Mutating a minibinder against a Saccharomycetales GAF domain protein

The target is a GAF domain-containing protein from Saccharomycetales.

Target sequence: MGYHANLADFSDVDDRKEEALKMLLENYKALTIDQNNWVCNLSNASSLIWHCYRSLSIDINWAGFYFVNDDKKELLLGPFQGKVACQTIPFGKGICGVAAATQETQLVEDVDKAPHHIACDGDTKSEIVVPIVNNGTKRTLAVIDIDCRDFNAFEDLDKEYLEQLGKLIGETCIF

Starting minibinder: MRRDRSPEERAEIAIRRMLVIAGQAVIFALAKRLRRGNPQAREILRDQASAAGVSSDELWRHMEEFVRSR

Predicted starting complex, target first:
Amino acid sequence: MGYHANLADFSDVDDRKEEALKMLLENYKALTIDQNNWVCNLSNASSLIWHCYRSLSIDINWAGFYFVNDDKKELLLGPFQGKVACQTIPFGKGICGVAAATQETQLVEDVDKAPHHIACDGDTKSEIVVPIVNNGTKRTLAVIDIDCRDFNAFEDLDKEYLEQLGKLIGETCIF
Amino acid sequence: MRRDRSPEERAEIAIRRMLVIAGQAVIFALAKRLRRGNPQAREILRDQASAAGVSSDELWRHMEEFVRSR
Repeated sequence: MGYHANLADFSDVDDRKEEALKMLLENYKALTIDQNNWVCNLSNASSLIWHCYRSLSIDINWAGFYFVNDDKKELLLGPFQGKVACQTIPFGKGICGVAAATQETQLVEDVDKAPHHIACDGDTKSEIVVPIVNNGTKRTLAVIDIDCRDFNAFEDLDKEYLEQLGKLIGETCIF
Repeated sequence: MRRDRSPEERAEIAIRRMLVIAGQAVIFALAKRLRRGNPQAREILRDQASAAGVSSDELWRHMEEFVRSR
């Protein structure tokens, strides 16, 4: 049975987005038992995010991670789903760079109205970027970045669950 | 949409959703650890069963059946 055959299965649930996001977290937890390699875990996480949103018929065009290059205060392209993207992003530049520098989730309803947006993909209309922060040192480790071809794709519910995923990633990955 | 679904139907829907989002590899990984008594795996099963509105035993039986059928 293929992934596409069951997209309608989520239509029967009143809180289908929340249930899909909960399942994203639980599947990540299952795949990280006794696994702390960040390449492995973030490769799986990018796939989980991708299929989570597409199963909800949310037209994301990119889902993945940038990780911190300590020496240069910049983000380097990590595991992802989608078309090729910017390879490096300085702290404070673009939506990802702002998330990394401020350690605040960036929830952008319309990228064309964001004053710091730098498009790595011209199809993107909305975006959410969630910083992944080390609990002990309080340093930024990485960001979760998800782009969508539709406006207003992400809301407080997405932020809530993706921040929980970011916390899990900080706890399960050695960078 | 609320429906009167049996525990069996709810467990099957949960398995199908795991297949859609994560694929069968996550079911195999979780089942392997559950058979070994892994406490983190038990907690994950409990949480997924609660989200599906079924008992952990019901969800586990369907996961075992899925793995055995492969």

Every structure and binding outcome here comes from computation, not from experimental measurement.

What does R3K+R16K+L30I+A41I do to the starting binder? Its R3 and R16 form salt bridges with the target's D12 and D9, while L30 and A41 graze the target's A30 and I33.

Prediction: This candidate scores far below the start. No reliable bound pose emerges, and the loss cannot be assigned to any single mutation.

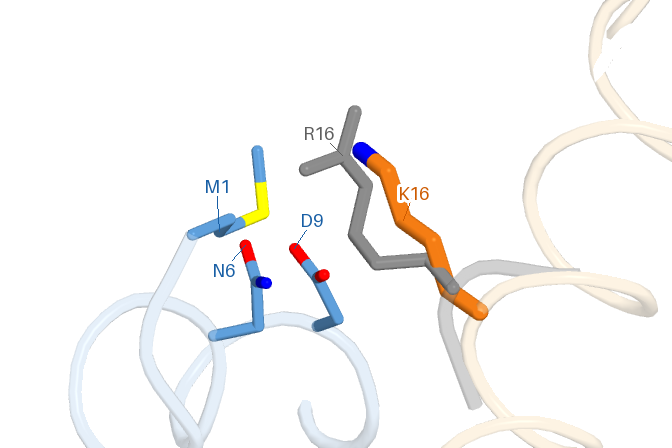
R16K laid onto the starting pose near the target's M1, N6 and D9, with the old side chain gray, the new one orange and target residues blue. In every panel, a dashed line is a polar contact in that particular model; some don't hold up in repeat predictions, and the text doesn't count them.

How does Q40K fare? Q40, in the binder's third helix, rests against the target's I33.

Prediction: Expected affinity is essentially unchanged, so the start stays. Lysine keeps the contact, probably because both side chains offer isoleucine a stretch of hydrocarbon.

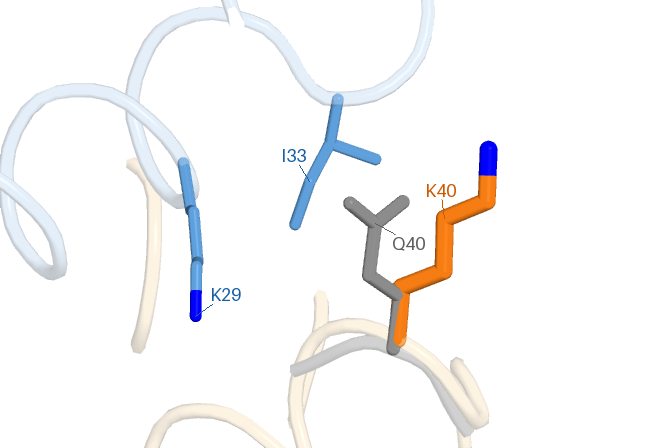
Q40K beside the target's K29 and I33.

What about Q40I, which replaces that same glutamine beside the target's I33 with a hydrophobic residue?

Prediction: It scores level with the start and is not kept. Isoleucine also touches I33, while the binder's Q48 loses its hydrogen bond to the target's N27. Position 40 appears tolerant.

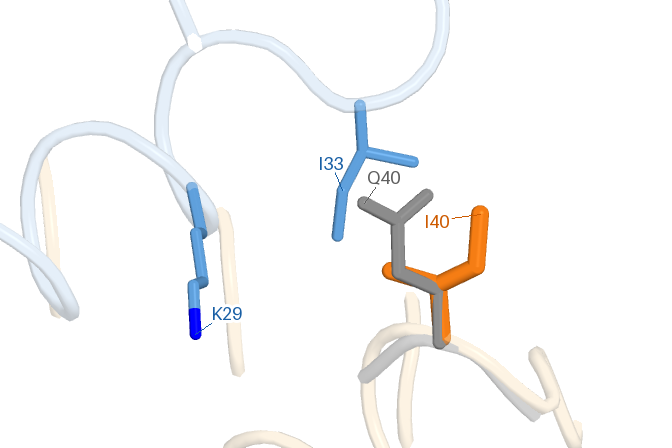
Q40I beside the target's K29 and I33.

What happens with A41M? The neighboring alanine in the third helix only brushes the target's I33.

Prediction: The mutation is expected to reduce affinity sharply, and no dependable pose is found. There may be little room beyond alanine's methyl group, which would also fit the first candidate, with its A41I.

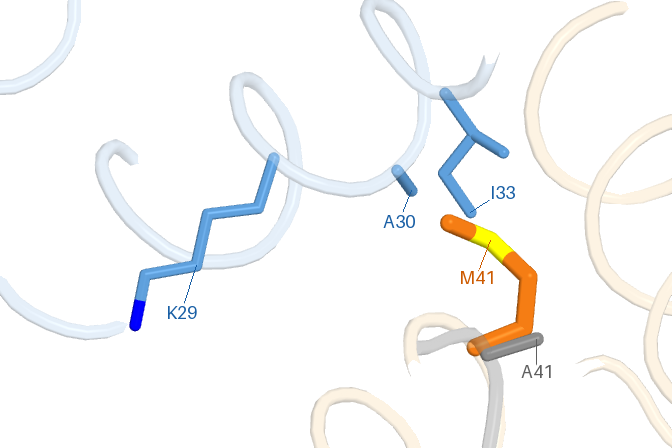
A41M laid onto the starting pose near the target's K29, A30 and I33.

How does D47R compare? D47, further along the third helix, lies against the target's E26, putting negative charges close together.

Prediction: It comes out ahead in the prediction and becomes the best design so far. R47 still touches E26, and the binder's V20 gains contact with the target's A8. Relieving the repulsion with E26 probably outweighs the new positive charge near the target's K29.

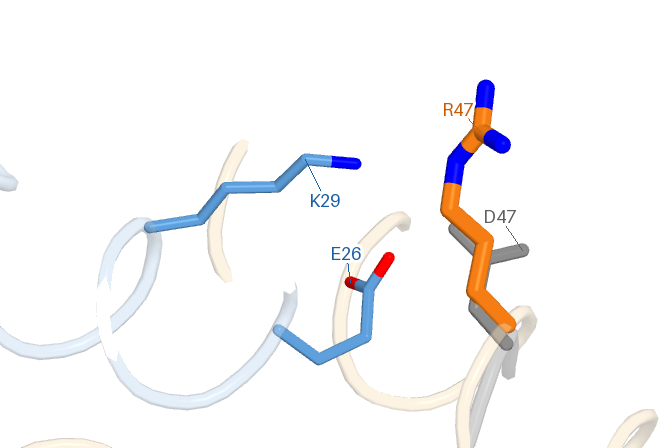
D47R with the target's E26 and K29.

With R47 in place, what does R33H do? R33, in the binder's second helix, leans on the target's I33 and hydrogen bonds to its backbone.

Prediction: The predicted effect is positive, and H33 is carried forward. Histidine keeps the side-chain contact without the hydrogen bond, and the binder's L30 now settles against the target's A30. The more compact residue may let this helix sit closer.

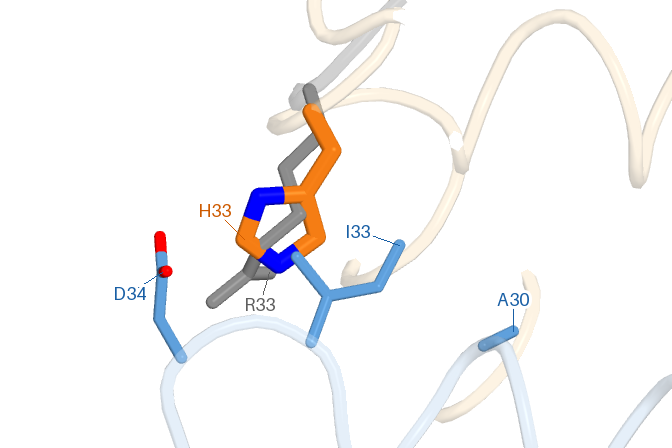
R33H near the target's A30, I33 and D34.

Next, how does R47Y fare? The binder's arginine lies against the target's E26 and near its K29.

Prediction: It falls far behind the best design so far. Tyrosine touches the target's K22 and E26, but cannot complement glutamate's charge. Taken with D47R, this suggests that charge matters more here than contact area.

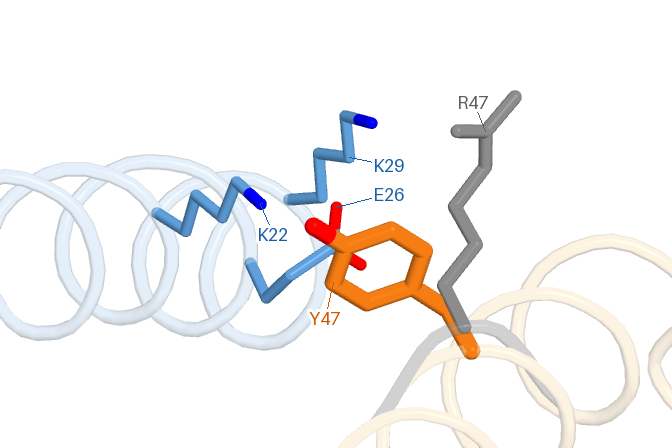
R47Y among the target's K22, E26 and K29.

What is the effect of S6T, in the binder's opening loop, where serine has no lasting contact with the target?

Prediction: The score hardly moves, and serine stays. Threonine is just as detached, although the binder's R17 loses its hydrogen bond to the backbone of the target's D9.

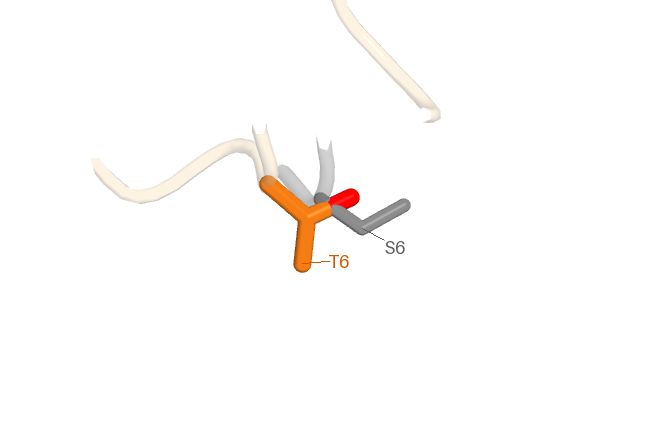
S6T, with no target residue close enough to draw.

And R17Y? This first-helix arginine lies across the target's D9, F10 and M23 and hydrogen bonds to the D9 backbone.

Prediction: The candidate is predicted to bind more weakly and is dropped. Of those partners, tyrosine keeps only M23. The binder's Q48 picks up M23 too, but its I21 loses the target's F10, M23 and C52. A rigid ring may disturb hydrophobic packing that flexible arginine accommodates.

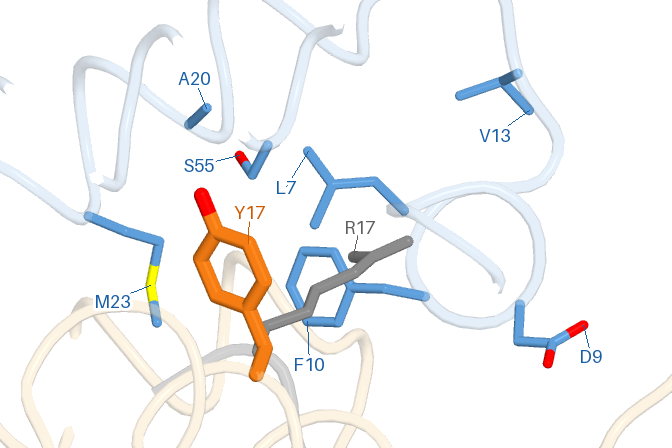
R17Y with nearby target residues including D9, F10 and M23.

What comes of R16M+V20L+V26A+Q48S? The binder's R16 now has no stable partner, and V20 skims the target's Y3, D9, H51 and S55. V26 sits against the target's N27 and L31, and Q48 against its E26.

Prediction: The combination scores far below the best design so far. M16 and L20 reach the target's F10, L20 meets its S55, and the binder's R17 pairs with its E19. However, A26 retains only L31, S48 makes only glancing contact, and the binder's I21 loses F10. The binder's R5 and R17 also lose their bonds to the target's D12 and D9. Shrinking positions 26 and 48 may contribute, but neither is tested alone.

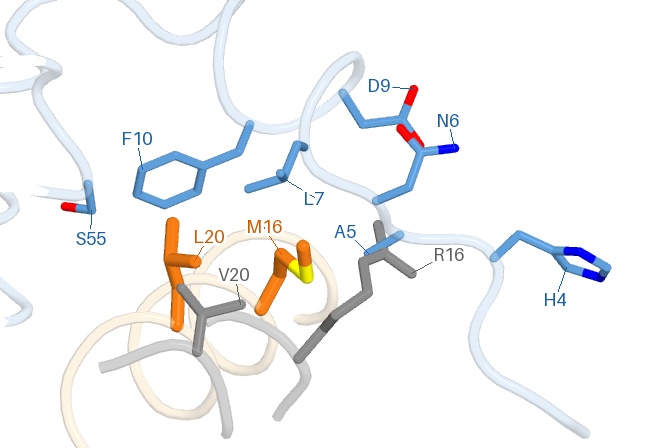
V20L and R16M near target residues including D9, F10 and S55.

How does A41D fare, putting a charge where the binder's alanine grazes the target's I33?

Prediction: A large loss of affinity is expected, with no credible pose. Aspartate and methionine differ greatly in chemistry, yet both are larger than alanine, so size is a plausible shared problem.

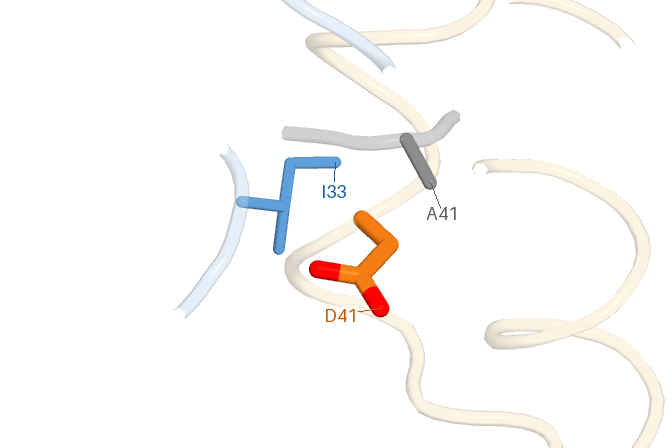
A41D laid onto the earlier design's pose beside the target's I33.

What does R5L+M18F+A22G+Q40K do? The binder's loop residue R5 forms a salt bridge with the target's D12. In the first helix, M18 brushes the target's M23 and N27, and A22 rests on N27. Q40 touches the target's I33.

Prediction: This set is expected to enhance affinity and becomes the best design so far. F18 spreads across the target's M23, E26 and N27, G22 lightly touches its N27 and L48, K40 keeps I33, and L5 lets go. Elsewhere, the binder's I21 reaches the target's L48, H33 hydrogen bonds to the I33 backbone, and R47 trades packing for a salt bridge with E26, which Q48 no longer touches. The ring may fill the surface better while glycine allows a closer approach, though neither is isolated.

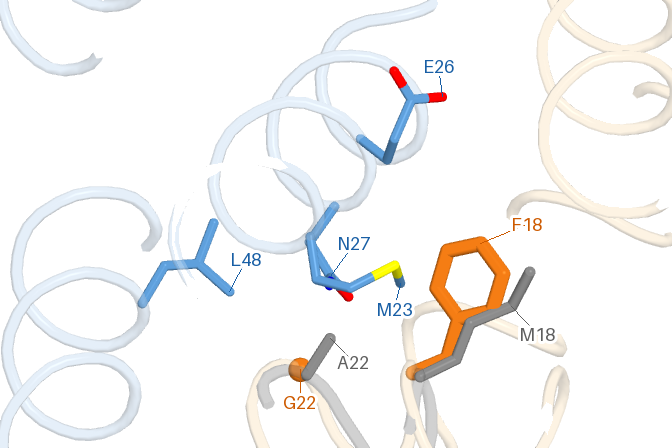
M18F and A22G with the target's M23, E26, N27 and L48.

What about S56P, in the binder's fourth helix, where serine makes no regular target contact?

Prediction: The result is a tie, and proline is not adopted. It stays clear of the target, and the binder's H33 loses its backbone hydrogen bond at no evident cost.

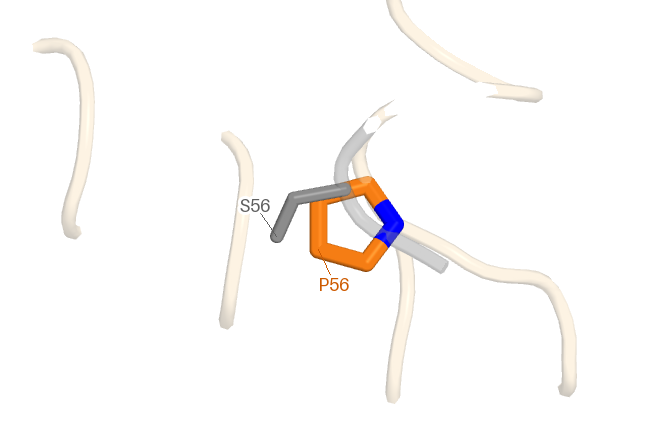
S56P, with no target residue close enough to draw.

How does I13H+F18S+N38K+K40M compare? The binder's I13 has no steady partner, and F18 covers the target's M23, E26 and N27. N38, in a loop, skims the target's I33 and D34, while K40 touches I33.

Prediction: It comes out behind in the prediction and is set aside. The pose shifts. S18 keeps M23 and hydrogen bonds to N27, H13 grazes the target's F10, M40 keeps I33, and the binder's K38 and R36 form salt bridges with D34. These polar gains may not make up for the missing ring, although the other mutations cloud the comparison.

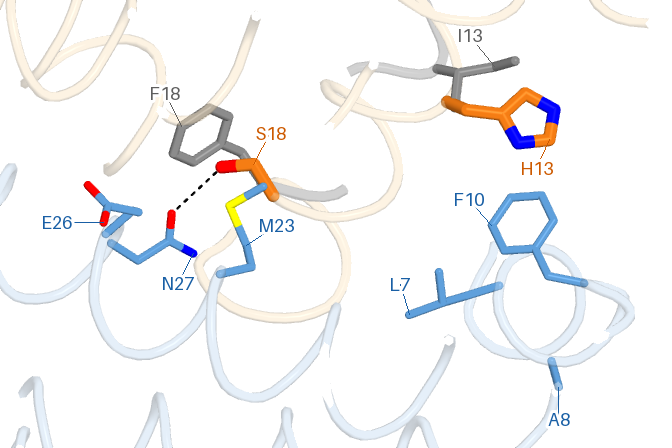
F18S and I13H near target residues including F10, M23, E26 and N27.

What follows from Q24D, at a second-helix position with no persistent target contact?

Prediction: The modelled effect is neutral, so glutamine remains. Aspartate finds no partner either, which probably explains why its charge matters so little.

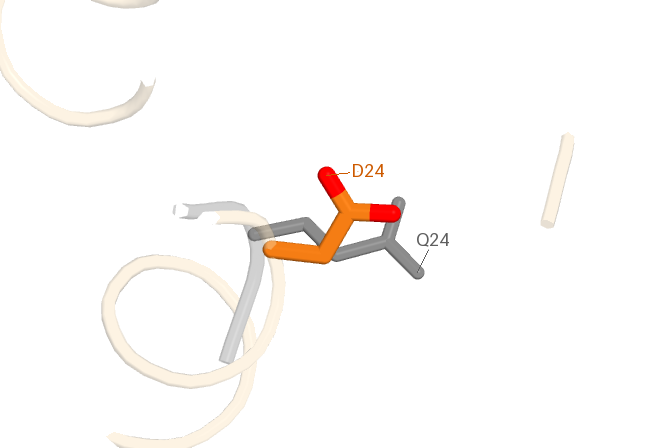
Q24D, with no target residue close enough to draw.

And H62F, replacing a fourth-helix histidine that does not engage the target?

Prediction: It scores about the same as the best design so far and is not kept. Phenylalanine likewise stays outside the interface.

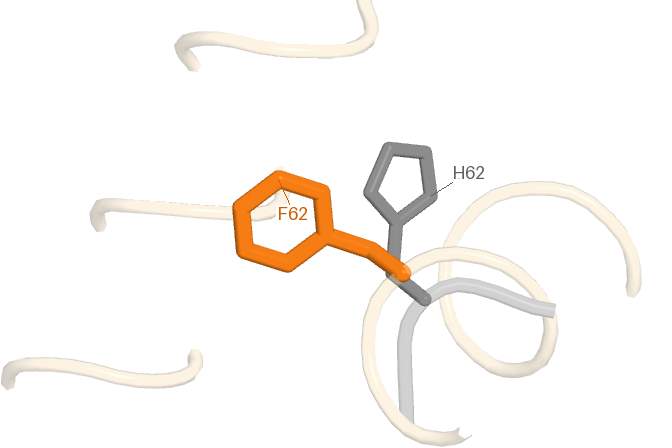
H62F, with no target residue close enough to draw.

What happens with I13V+R17Y+F18W+K40E? The binder's I13 is unengaged, R17 lies on the target's F10 and M23, F18 on its M23, E26 and N27, and K40 on its I33.

Prediction: The predicted effect is strongly negative, and the candidate is dropped. In a shifted pose, V13 reaches F10, Y17 meets the target's L7, A20 and M23, W18 touches M23 and hydrogen bonds to N27, and E40 keeps I33. The binder's I21 loses the target's L48. R17Y, unfavorable alone on an earlier design, is a likely contributor.

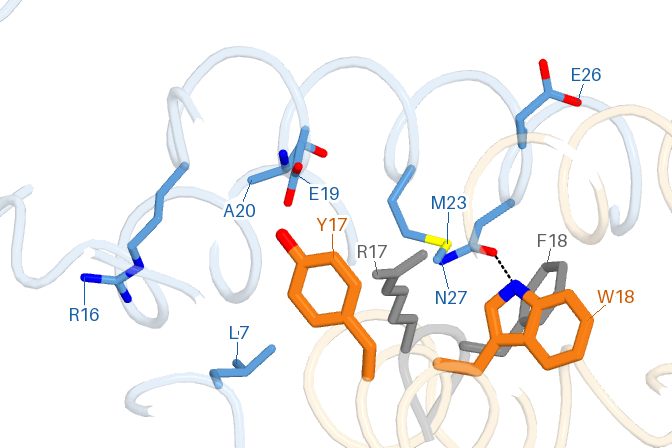
R17Y and F18W near target residues including L7, A20, M23 and N27.

How does R3S+F18M+G22A+K40Q fare? It restores the binder's starting residues at 18, 22 and 40. R3 now lacks a steady partner, F18 covers the target's M23, E26 and N27, G22 skims its N27 and L48, and K40 touches its I33.

Prediction: Weaker binding is predicted. S3 stays detached, M18 holds only M23, A22 rests on N27 and Q40 keeps I33. The binder's I21 loses the target's L48, H33 loses its hydrogen bond, and R47 loses its salt bridge. Since Q40K was neutral earlier and position 3 is disengaged, F18, G22 or both probably supply the advantage.

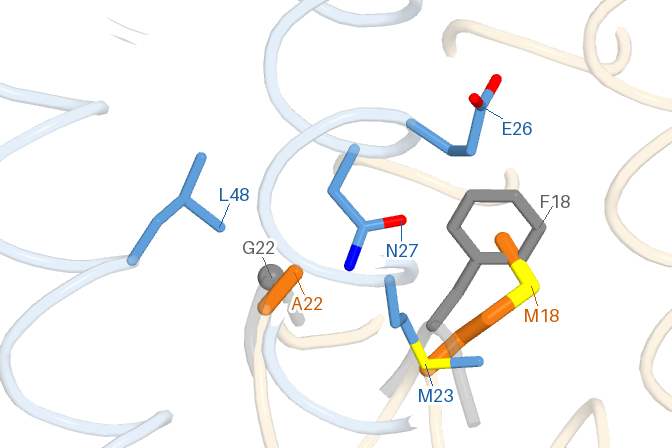
F18M and G22A with the target's M23, E26, N27 and L48.

The best design overall carries R5L+M18F+A22G+R33H+Q40K+D47R. It scores far above the start, with a confidently modelled interface.

Final sequence: MRRDLSPEERAEIAIRRFLVIGGQAVIFALAKHLRRGNPKAREILRRQASAAGVSSDELWRHMEEFVRSR

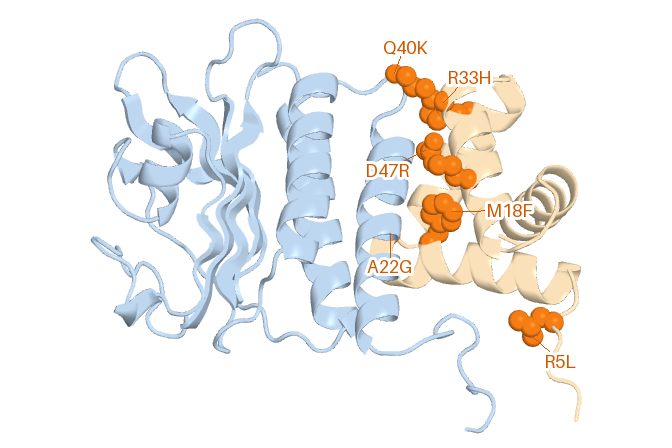
The final complex, with the target pale blue, the binder pale orange and the mutated side chains as orange spheres.

For this target, the predictions favor a binder that covers the helical surface around its M23, E26 and N27. The binder's I21 supplies an aliphatic side chain against the target's A20, M23, L48 and C52, flanked by flexible R17 over F10 and M23. Phenylalanine at 18 and glycine at 22 are favored together. The binder's V26 on the target's N27 and L31, I44 on K29 and A30, and Q48 on M23 extend the packing.

Position 47 of the binder favors a positive charge facing the target's E26, and position 33 prefers histidine to arginine against the target's I33. Position 40 tolerates varied chemistry, while the changes tried outside the interface achieve little. The predictions argue against enlarging the binder's A41, putting tyrosine at 17 or 47, or leaving an acidic residue opposite the target's E26.